# Design review: an antibody Fv against a KilA-N domain

The target is a KilA-N DNA-binding domain-containing protein, and the sequence used may be one domain of it. KilA-N domains are found in proteins of bacteria and large DNA viruses.

Target sequence: MAKVKNSIKLVLPDEAVISRIYLIRGKKVMLDRDLAEMYGVETRVLNQAVQRNIDRFPKDFIFQLSIKEFENWKSQTVISNSVKMGLRKRPFAFTEQGVSMLSGVLNSAIAVQVHIQIIRIFTKMRDVVDQ

The binder is an antibody Fv, a heavy-chain variable domain paired with a light-chain one. Residues are numbered sequentially along each chain, not by an antibody scheme.

Starting binder, heavy chain then light chain: VH: DVQLQESGPSLVKPSQTLSLTCSVTGDSVTNGRDSWIRKFPGNRLEYMGYVFDDELLFYNPSLKSRISITRDTSKNQYYLDLNSVTTEDTATYYCANVRGEYWGQGTLVTVSA VL: DIVLTQSPATLSVTPGNSVSLSCRASQSIGDRLHWYQQKSHESPRLLIKFASQLESGIPSRFSGSGSGTDFTLSINSVETEDFGMYFCQQAKQQLRTFGGGTKLEIK

The predicted pose of the binder on its target:
Amino acid sequence: MAKVKNSIKLVLPDEAVISRIYLIRGKKVMLDRDLAEMYGVETRVLNQAVQRNIDRFPKDFIFQLSIKEFENWKSQTVISNSVKMGLRKRPFAFTEQGVSMLSGVLNSAIAVQVHIQIIRIFTKMRDVVDQ
Amino acid sequence: DVQLQESGPSLVKPSQTLSLTCSVTGDSVTNGRDSWIRKFPGNRLEYMGYVFDDELLFYNPSLKSRISITRDTSKNQYYLDLNSVTTEDTATYYCANVRGEYWGQGTLVTVSA
Amino acid sequence: DIVLTQSPATLSVTPGNSVSLSCRASQSIGDRLHWYQQKSHESPRLLIKFASQLESGIPSRFSGSGSGTDFTLSINSVETEDFGMYFCQQAKQQLRTFGGGTKLEIK
């Protein structure tokens, strides 16, 4: 069960959330680190909640980036050198369906509000990505 | 389609390490769903453990210091090592995804002097 | 550990009749119960997930019900291919445990 951080919630503008949606394996995904920030929990806490509930996450909800995908993501993402140096573990990627399930397993009021924002953004993006 | 296949020895002597391989096709071991289950004589099933990622895994406490589950993503395989086996470890060993949707055919391992 | 108790241990039925198999958990597991079938010389086959959700490809004569501690697998109009072992498995805790099984056999 993920803990809600203090009463002050991180409410990112829609544009900031959109910049945290990536196209990996032909799917729109969000990474565990970005979802954790939005839910106000540590990444480790988020992933432990997923592990405890892994039977609710079929393979089309979540996957771990491969080594190649992780290196590619690091090379193409605008992040600070200090953050890059702290990235030792390959992130888990959550599809839209994975994010929906994640909000249910986190069991918090913050998770519901964050989930609504994210789903609306996924809906808006459905026809925006050109290939 | 996802297919799992166990391989390894069918006979292991007491005190040795039982080592099994699960070869996976149609899916990737990086999806964090790799488990081992065994079935004892008398139809008792025991969940041995699973790997979510290299840092987040679960082992059955009854096996805690004896079991290791690892994976090799380049070969798309994952492995069971069970140390210090006794005749009580005689069982049919299955690899399966943690949700139970796909199972290997099972391999009987007999622990005998 | 969460103990799952299945009853009866053996259930004899004439094909065409309906049966119910029981699984009782030692503590509440919500809907985190799955049902498996295992025929002789085969691997377990997932039938029902989350107490009541029929797995893809499983005949509709199988159904599951219950929540909390008491769960039932029902087979409407048993067919000869249905004979074998049935196991429940809980996934509420990381230590997943199985029931002892019910053998469904021809009467």
């Amino acid at each position: 069960m993920a803990k809600v951080k203090n009463s002050i919630k991180l409410v990112l503008p829609d544009e900031a959330v959109i910049s945290r949606i990536y196209l990996i394996r032909g799917k729109k995904v969000m990474l565990d680190r970005d979802l954790a920030e939005m839910y106000g929990v540590e990444t480790r806490v988020l992933n432990q909640a997923v592990q405890r509930n892994i039977d609710r996450f079929p393979k089309d909800f979540i996957f771990q980036l491969s080594i190649k995908e992780f290196e590619n993501w690091k090379s193409q993402t605008v992040i600070s050198n200090s953050v890059k140096m702290g990235l030792r573990k390959r992130p888990f990627a959550f599809t839209e369906q994975g994010v929906s399930m994640l909000s249910g397993v986190l069991n918090s009021a913050i998770a519901v509000q964050v989930h609504i924002q994210i789903i609306r953004i996924f809906t808006k993006m459905r026809d925006v990505v050109d290939q | 389609d996802v297919q799992l296949q166990e391989s390894g020895p069918s006979l292991v002597k007491p005190s040795q390490t039982l080592s099994l391989t699960c070869s996976v096709t149609g899916d990737s071991v990086t999806n964090g769903r790799d488990s081992w289950i065994r079935k004892f004589p008398g139809n008792r099933l025991e969940y041995m453990g699973y790997v979510f990622d290299d840092e987040l895994l679960f082992y059955n406490p009854s096996l805690k210091s004896r079991i290791s589950i690892t994976r090799d993503t380049s070969k798309n395989q994952y492995y069971l090592d069970l140390n210090s086996v006794t005749t009580e470890d005689t069982a049919t060993y299955y690899c399966a995804n943690v949700r139970g949707e796909y199972w290997g055919q099972g391999t009987l391992v007999t622990v005998s002097a | 550990d969460i103990v799952l108790t299945q009853s009866p241990a053996t259930l004899s039925v004439t094909p065409g009749n309906s049966v119910s198999l029981s699984c009782r958990a030692s503590q509440s597991i919500g809907d985190r119960l799955h049902w498996y079938q295992q025929k002789s010389h085969e691997s377990p086959r997932l039938l029902i997930k989350f107490a009541s959700q029929l797995e893809s490809g499983i005949p509709s004569r199988f159904s599951g019900s219950g929540s909390g501690t008491d769960f039932t697998l029902s087979i409407n109009s048993v067919e000869t291919e249905d004979f074998g072992m049935y196991f429940c498995q809980q996934a509420k805790q990381q230590l997943r445990t199985f029931g002892g099984g019910t053998k469904l056999e021809i009467k």

The site centers on a target helix, with Asn47, Gln48, Gln51, Arg52, Ile54, Asp55 and Arg56 facing the binder. Beside it lie a loop (Phe57, Pro58, Lys59), two strand residues (Gln64, Phe92) and a second loop (Lys89, Arg90). The surface is mostly positive and polar, with nonpolar patches at Ile54, Phe57 and Phe92 and one acid, Asp55.

In the starting model, heavy-chain Tyr50, Phe52 and Leu56 lay against the helix, and heavy-chain Asp53 paired with target Lys89. Heavy-chain Arg99 reached the loop after the helix. On the other side, light-chain Asp31 and Phe50 met target Arg56.

Everything below, structures and outcomes alike, was computed: each candidate was judged on its modelled complex, and nothing was measured in a laboratory. Each was compared with the incumbent, the best design so far.

## Heavy-chain p.Arg33Trp

Heavy-chain Arg33, in CDR-H1, hydrogen-bonded to the backbone of target Phe57 and lay against target Lys59, another positive residue. The edit swapped its charged chain for a large aromatic one.

Computed binding went up, and the candidate became the incumbent. Trp33 settled against target Ile54. Nearby, heavy-chain Arg99 shifted its hydrogen bond from the backbone of Asp55 to that of Phe57 and gained contact with Ile54 and Phe57. The likely reason is that a nonpolar ring suits Ile54 better than a positive charge suits Lys59.

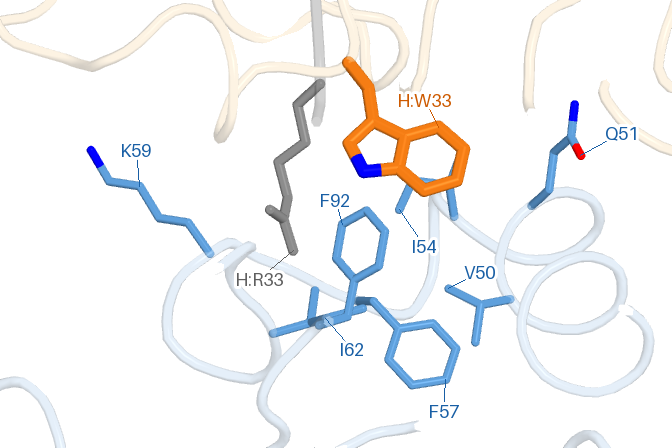
Heavy-chain p.Arg33Trp, with the old side chain in gray, the new one in orange and target residues, including Ile54, Phe57 and Lys59, in blue. Each close-up shows one of several predicted models, with close polar atoms joined by dashes; the text follows the consensus of the predictions, so the two can differ.

## Heavy-chain p.Thr30Glu

Heavy-chain Thr30, also in CDR-H1, only grazed target Gln64 and Arg90. The edit put an acid within reach of that arginine.

Predicted affinity stayed about level, so the incumbent was kept. Glu30 did form a salt bridge with target Arg90, while heavy-chain Arg99 lost its contact with Phe57. The contacts don't settle why the new ion pair brought no gain; its benefit may have been offset elsewhere.

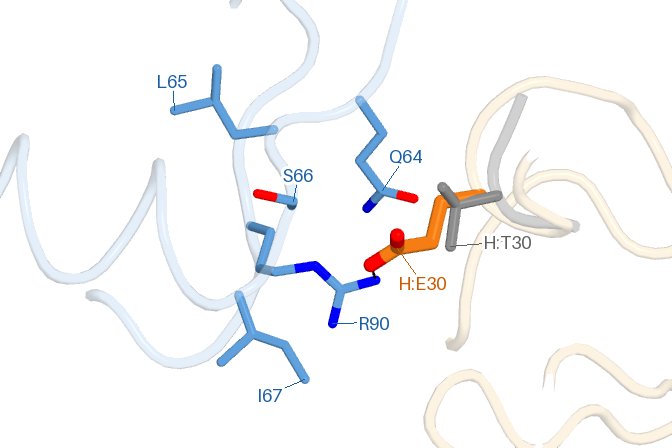
Heavy-chain p.Thr30Glu, drawn with target residues including Gln64 and Arg90.

## Light-chain p.Phe50Gln

Light-chain Phe50, in CDR-L2, lay across target Asp55 and Arg56 at the end of the helix. The edit replaced its ring with a polar amide of smaller bulk.

The candidate was far less likely to bind, by the model, and the incumbent stayed. The complex was not predicted reliably enough to read Gln50's contacts. With only this position changed, the drop can be assigned to it: the inference is that the site needs the aromatic bulk the amide lacks.

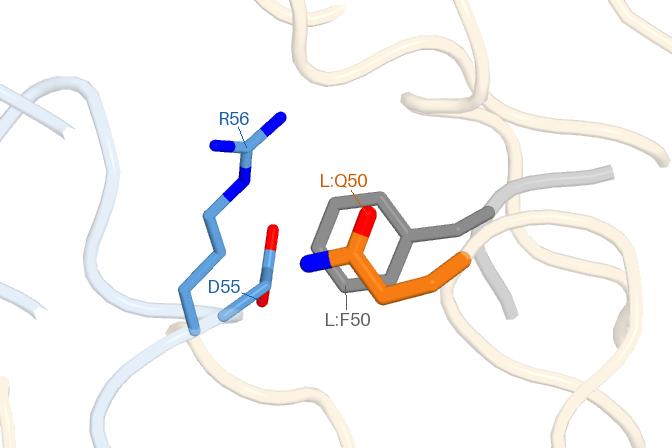
Light-chain p.Phe50Gln, drawn with target Asp55 and Arg56.

## Heavy-chain p.Asn31Gln + light-chain p.Phe50Val

Heavy-chain Asn31 touched target Arg25, Phe63 and Gln64 only lightly. Light-chain Phe50 still covered Asp55 and Arg56. One edit lengthened an amide; the other cut an aromatic ring down to a small aliphatic chain.

Computed binding fell steeply, and the incumbent was unchanged. Neither new residue could be placed with confidence. Loss of the ring at light-chain 50 is a reasonable suspect, given the glutamine result there, but this pair cannot show how much Gln31 contributed.

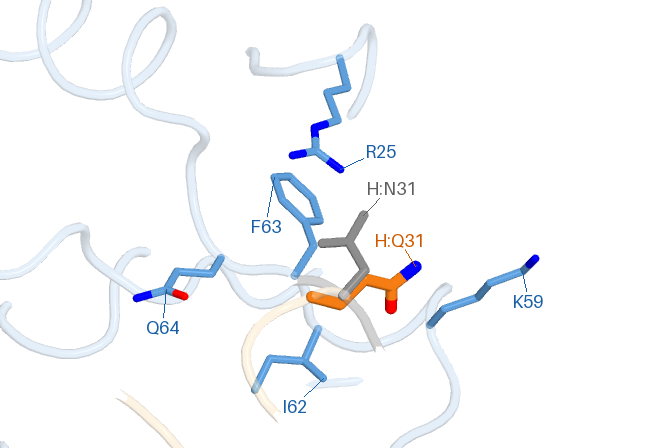
Heavy-chain p.Asn31Gln, drawn with target residues including Arg25, Phe63 and Gln64.

## Heavy-chain p.Phe52Met + p.Arg99Lys

Heavy-chain Phe52, in CDR-H2, rested on target Phe92. Heavy-chain Arg99, in CDR-H3, touched Ile54, Asp55, Phe57 and Pro58 and hydrogen-bonded to the backbone of Phe57. The edits traded a ring for a flexible thioether chain, and one positive side chain for another.

The pair was predicted to weaken binding, and the incumbent held. Met52 reached both Gln51 and Phe92. Lys99 kept the hydrogen bond to Phe57's backbone but lost its contact with the side chains of Phe57 and Pro58. That thinner contact may explain the decline, though the pair does not separate the two edits.

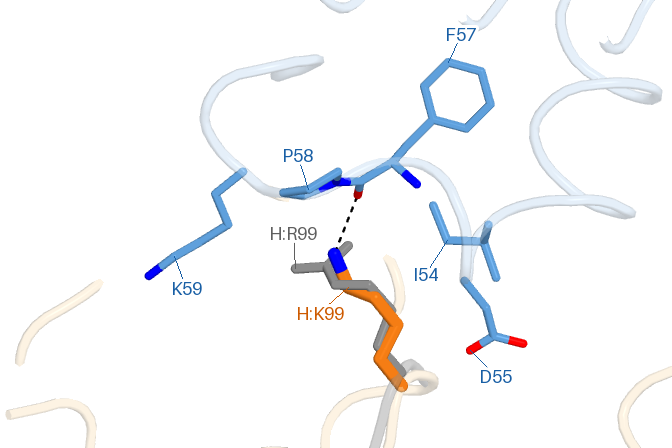
Heavy-chain p.Arg99Lys, drawn with target Ile54, Asp55, Phe57, Pro58 and Lys59.

## Heavy-chain p.Asp27Ser + light-chain p.Asp31Ser

Two acids were replaced by small neutral serines. Heavy-chain Asp27 had paired with target Lys59, and light-chain Asp31 with target Arg56.

Predicted affinity decreased, so neither edit was carried forward. Ser27 made only faint contact with Lys59, and Ser31 held no lasting contact. Heavy-chain Asn31 gained a hydrogen bond to target Arg25, but light-chain His34 lost its contact with Asp55. The probable cause is the loss of negative charge opposite positive residues; which acid mattered more is unresolved.

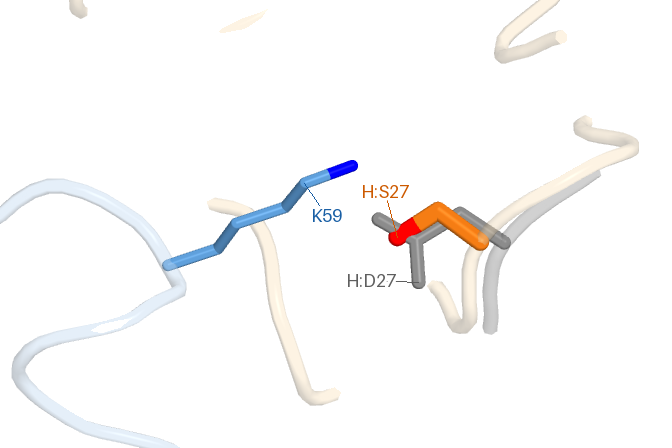
Heavy-chain p.Asp27Ser, drawn with target Lys59.

## Heavy-chain p.Arg99Lys

Here the lysine was tried alone. The arginine it replaced still spanned Ile54, Asp55, Phe57 and Pro58 and still hydrogen-bonded to the backbone of Phe57.

By the model, binding became far less likely, and the incumbent remained. The pose was too uncertain to read contacts for Lys99. Since both residues are positive, charge alone cannot account for the loss; arginine's larger, more hydrogen-bonding head group probably matters. Why the earlier pair with Met52 fared less badly is not explained by the contacts.

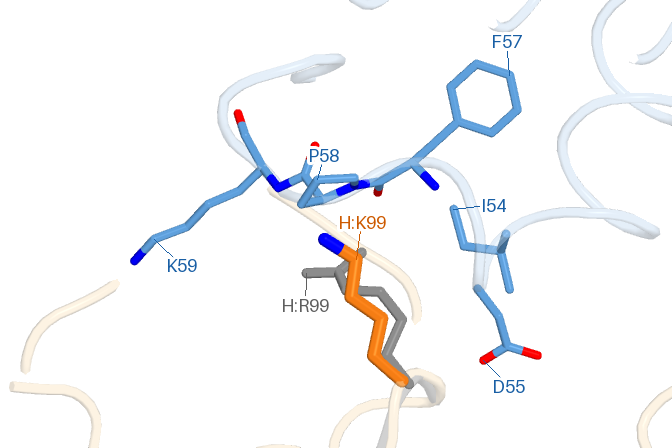
Heavy-chain p.Arg99Lys, laid onto the earlier design's pose, with target Ile54, Asp55, Phe57, Pro58 and Lys59.

## Light-chain p.Arg32Asn + p.Ala91Ile

Light-chain Arg32, in CDR-L1, hydrogen-bonded to target Asn53 and to the backbone of Arg52, but sat near the like charge of Arg56. Light-chain Ala91, in CDR-L3, brushed Arg52 and Asp55. The edits removed a charge at one position and added nonpolar bulk at the other.

The pair was predicted to strengthen binding and became the incumbent. Asn32 hydrogen-bonded to target Arg56, and Ile91 made fuller contact with Asp55. Elsewhere, heavy-chain Glu55 paired with Lys89, while Arg99 gained a hydrogen bond to Ile54's backbone and gave up contact with Asp55 and Phe57. Relief of the repulsion near Arg56 is a likely contributor, but the two edits' shares are unknown.

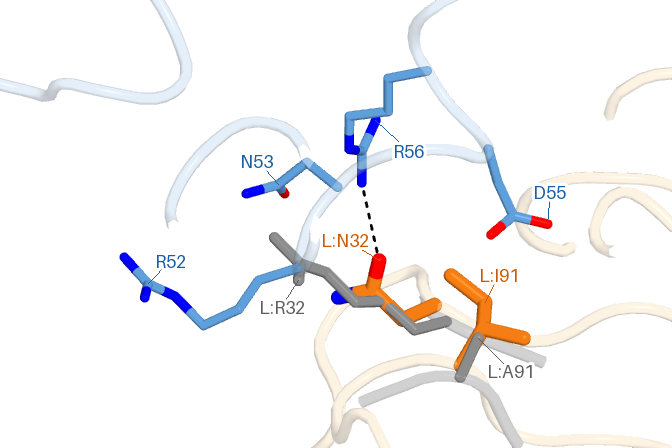
Light-chain p.Arg32Asn + p.Ala91Ile, drawn with target Arg52, Asn53, Asp55 and Arg56.

## Heavy-chain p.Trp33His + light-chain p.Asn32Arg

Heavy-chain Trp33 now touched target Gln51, Ile54 and Phe92, and light-chain Asn32 hydrogen-bonded to Arg56. The edits put a smaller, more polar ring at the first position and restored the original arginine at the second.

Computed binding went down, and the incumbent stood. His33 kept Ile54 and Phe92 but not Gln51. Arg32 regained its hydrogen bond to Asn53 and again lay near Arg56's like charge. Both the smaller ring and the returning charge could have contributed; the pair does not say which dominated.

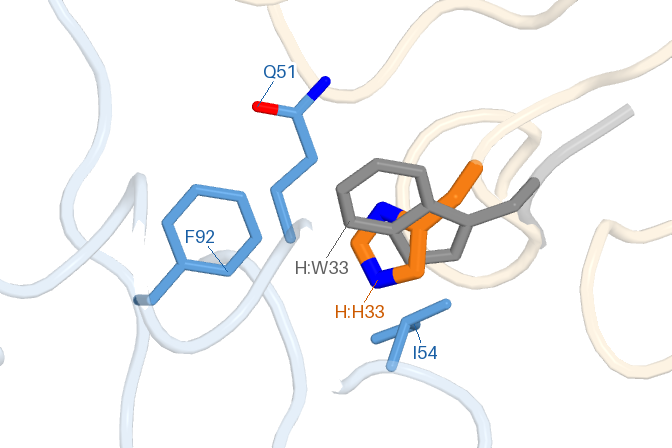
Heavy-chain p.Trp33His, drawn with target Gln51, Ile54 and Phe92.

## Light-chain p.Asn32Pro

Light-chain Asn32 and its hydrogen bond to target Arg56 were tested alone, against a proline, whose side chain cannot hydrogen-bond.

The candidate was predicted to bind less well, and asparagine was retained. Pro32 made no stable contact with the target, and heavy-chain Phe52 lost its contact with Gln64. The simplest inference is that losing the polar link to Arg56 was costly.

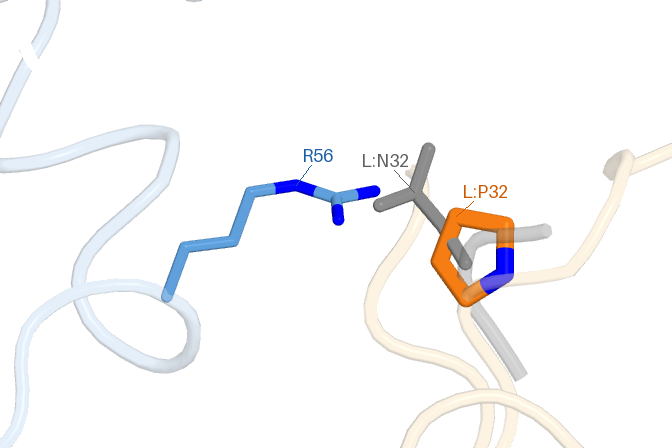
Light-chain p.Asn32Pro, drawn with target Arg56.

## Heavy-chain p.Gly32Asp

Heavy-chain Gly32, in CDR-H1, had no side chain to offer and no lasting contact with the target. The edit introduced an acid.

Predicted affinity increased, and this candidate became the incumbent. Asp32 lay against target Lys59 and formed a salt bridge with it. Heavy-chain Trp33 gained a hydrogen bond to Gln51 as Tyr50 lost its own, and Arg99 let go of Pro58. The new opposite charge beside Lys59 is the likely source of the gain.

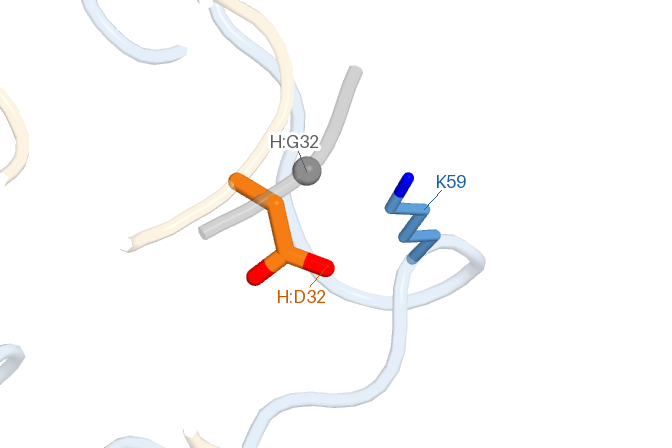
Heavy-chain p.Gly32Asp, drawn with target Lys59.

## Heavy-chain p.Tyr50Met + p.Phe58Ile

Both residues are in CDR-H2 near target Gln51: Tyr50 lay against it, while Phe58 scarcely reached it. The edits replaced two aromatic rings with aliphatic chains.

By the model, binding was far less likely, and the incumbent was kept. Met50 lost steady contact with the target, although Ile58 moved onto Gln51. Trp33's hydrogen bond to Gln51, Glu55's salt bridge with Lys89 and Leu56's contact with Asn47 also disappeared. Loss of aromatic surface may underlie this, but the edits were not separated.

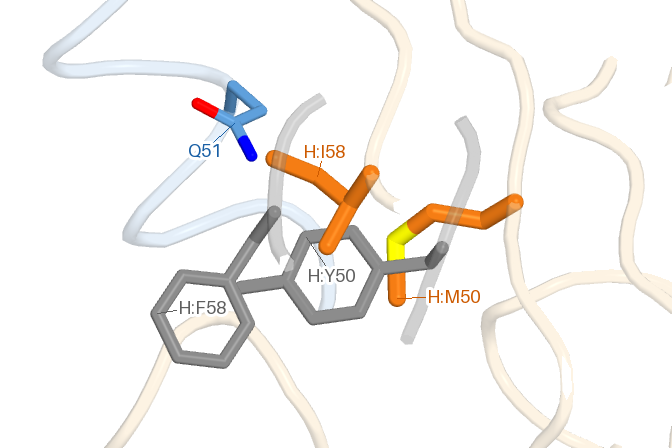
Heavy-chain p.Tyr50Met + p.Phe58Ile, drawn with target Gln51.

## Heavy-chain p.Thr30Glu on the newer incumbent

The glutamate was tried again, now alongside Trp33, Asp32 and the light-chain changes. Thr30 still made only slight contact with target Gln64 and Arg90.

Computed binding was essentially unchanged, and threonine stayed. Glu30 again formed a salt bridge with Arg90. As before, the contacts don't show why this pairing added nothing; an exposed ion pair can give back much of its benefit when its partners shed water.

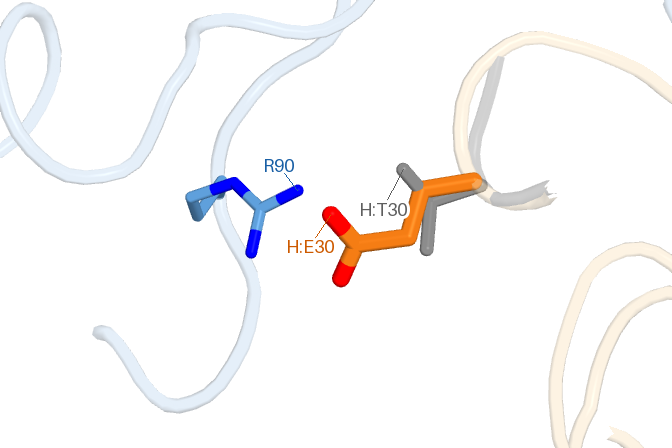
Heavy-chain p.Thr30Glu on the newer incumbent, drawn with target Arg90.

## Heavy-chain p.Phe58Trp

Heavy-chain Phe58 was at the margin of the interface, just touching target Gln51. The edit enlarged its aromatic ring.

The model saw no real difference in binding, so the incumbent was unchanged. Trp58 touched Gln51 as lightly as Phe58 had, which fits the flat result: extra ring surface should help little where it gains no contact.

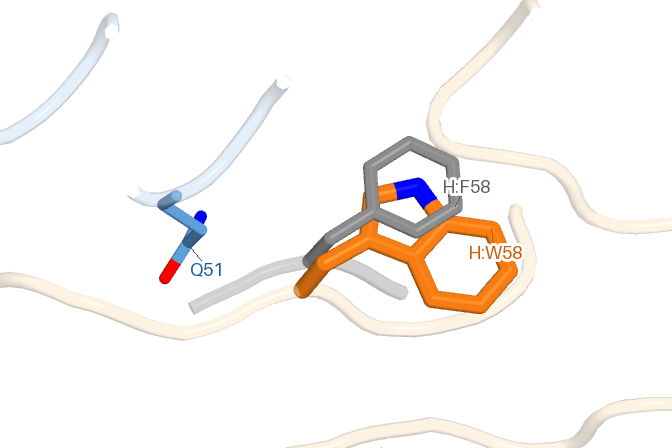
Heavy-chain p.Phe58Trp, drawn with target Gln51.

## Heavy-chain p.Phe52Trp + light-chain p.Phe50Gln

Heavy-chain Phe52 rested on target Gln64 and Phe92, and light-chain Phe50 on Asp55 and Arg56. One edit enlarged a ring; the other brought back the glutamine tried earlier.

Predicted affinity decreased sharply, and the incumbent stayed. Trp52 kept both contacts and added a hydrogen bond to Gln64, but Gln50 only skimmed Asp55 and Arg56. Trp33 lost its hydrogen bond to Gln51, and Arg99 its bond to Ile54's backbone. The weakened light-chain contact is the likelier cause, since that glutamine was also costly alone; Trp52 itself remains unjudged.

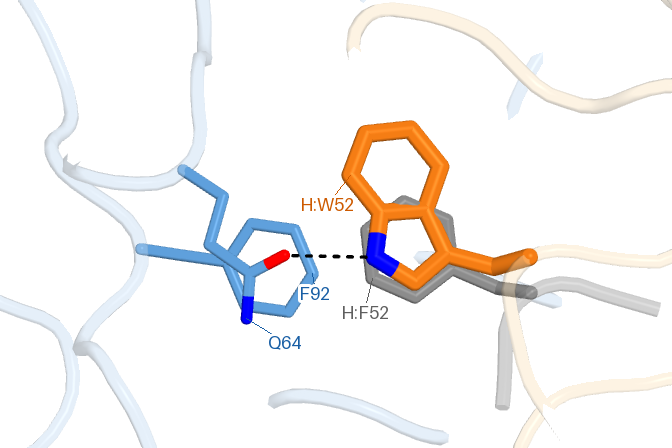
Heavy-chain p.Phe52Trp, drawn with target Gln64 and Phe92.

## The final design

The best design carried heavy-chain p.Gly32Asp + p.Arg33Trp and light-chain p.Arg32Asn + p.Ala91Ile. Its computed binding was far above the starting design's, with a confidently modelled interface.

Final binder, heavy chain then light chain: VH: DVQLQESGPSLVKPSQTLSLTCSVTGDSVTNDWDSWIRKFPGNRLEYMGYVFDDELLFYNPSLKSRISITRDTSKNQYYLDLNSVTTEDTATYYCANVRGEYWGQGTLVTVSA VL: DIVLTQSPATLSVTPGNSVSLSCRASQSIGDNLHWYQQKSHESPRLLIKFASQLESGIPSRFSGSGSGTDFTLSINSVETEDFGMYFCQQIKQQLRTFGGGTKLEIK

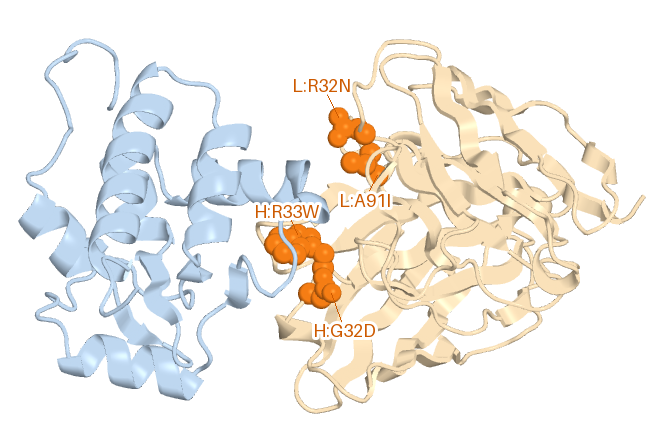
The whole final complex, with the target in pale blue, the binder in pale orange and the side chains that differ from the start as orange spheres.

## What this target wants from a binder

The predictions favor aromatic or nonpolar side chains over the helix and acids facing its positive rim. At heavy-chain 33, tryptophan was favored over arginine, meeting Ile54 and later Gln51 and Phe92; histidine looked poorer, but only alongside another edit. At light-chain 50, phenylalanine over Asp55 and Arg56 deserves protection: glutamine was very costly alone, and valine appeared only in a poor pair.

For charge, aspartate at heavy-chain 32 was favored opposite Lys59. Heavy-chain Asp27 and light-chain Asp31 are best kept together, since only their joint loss was tested. An added acid is no guarantee, however: glutamate at heavy-chain 30 paired with Arg90 twice without benefit.

Heavy-chain 99 favors arginine; lysine did poorly alone and in a pair. Light-chain 32 favors asparagine over proline, while the case against arginine there, near Arg56, rests on paired edits. Isoleucine at light-chain 91 likewise shares its credit.

Heavy-chain 58 tolerated a larger aromatic, but aliphatic replacements at 50 and 58 together were heavily penalized. Heavy-chain Phe52 is a sensible residue to keep, though its replacements were never tested alone. The main things to avoid are shrinking the aromatic contacts, placing positive charge near Arg56 or Lys59 without a compensating contact, and assuming that every new salt bridge will raise predicted affinity.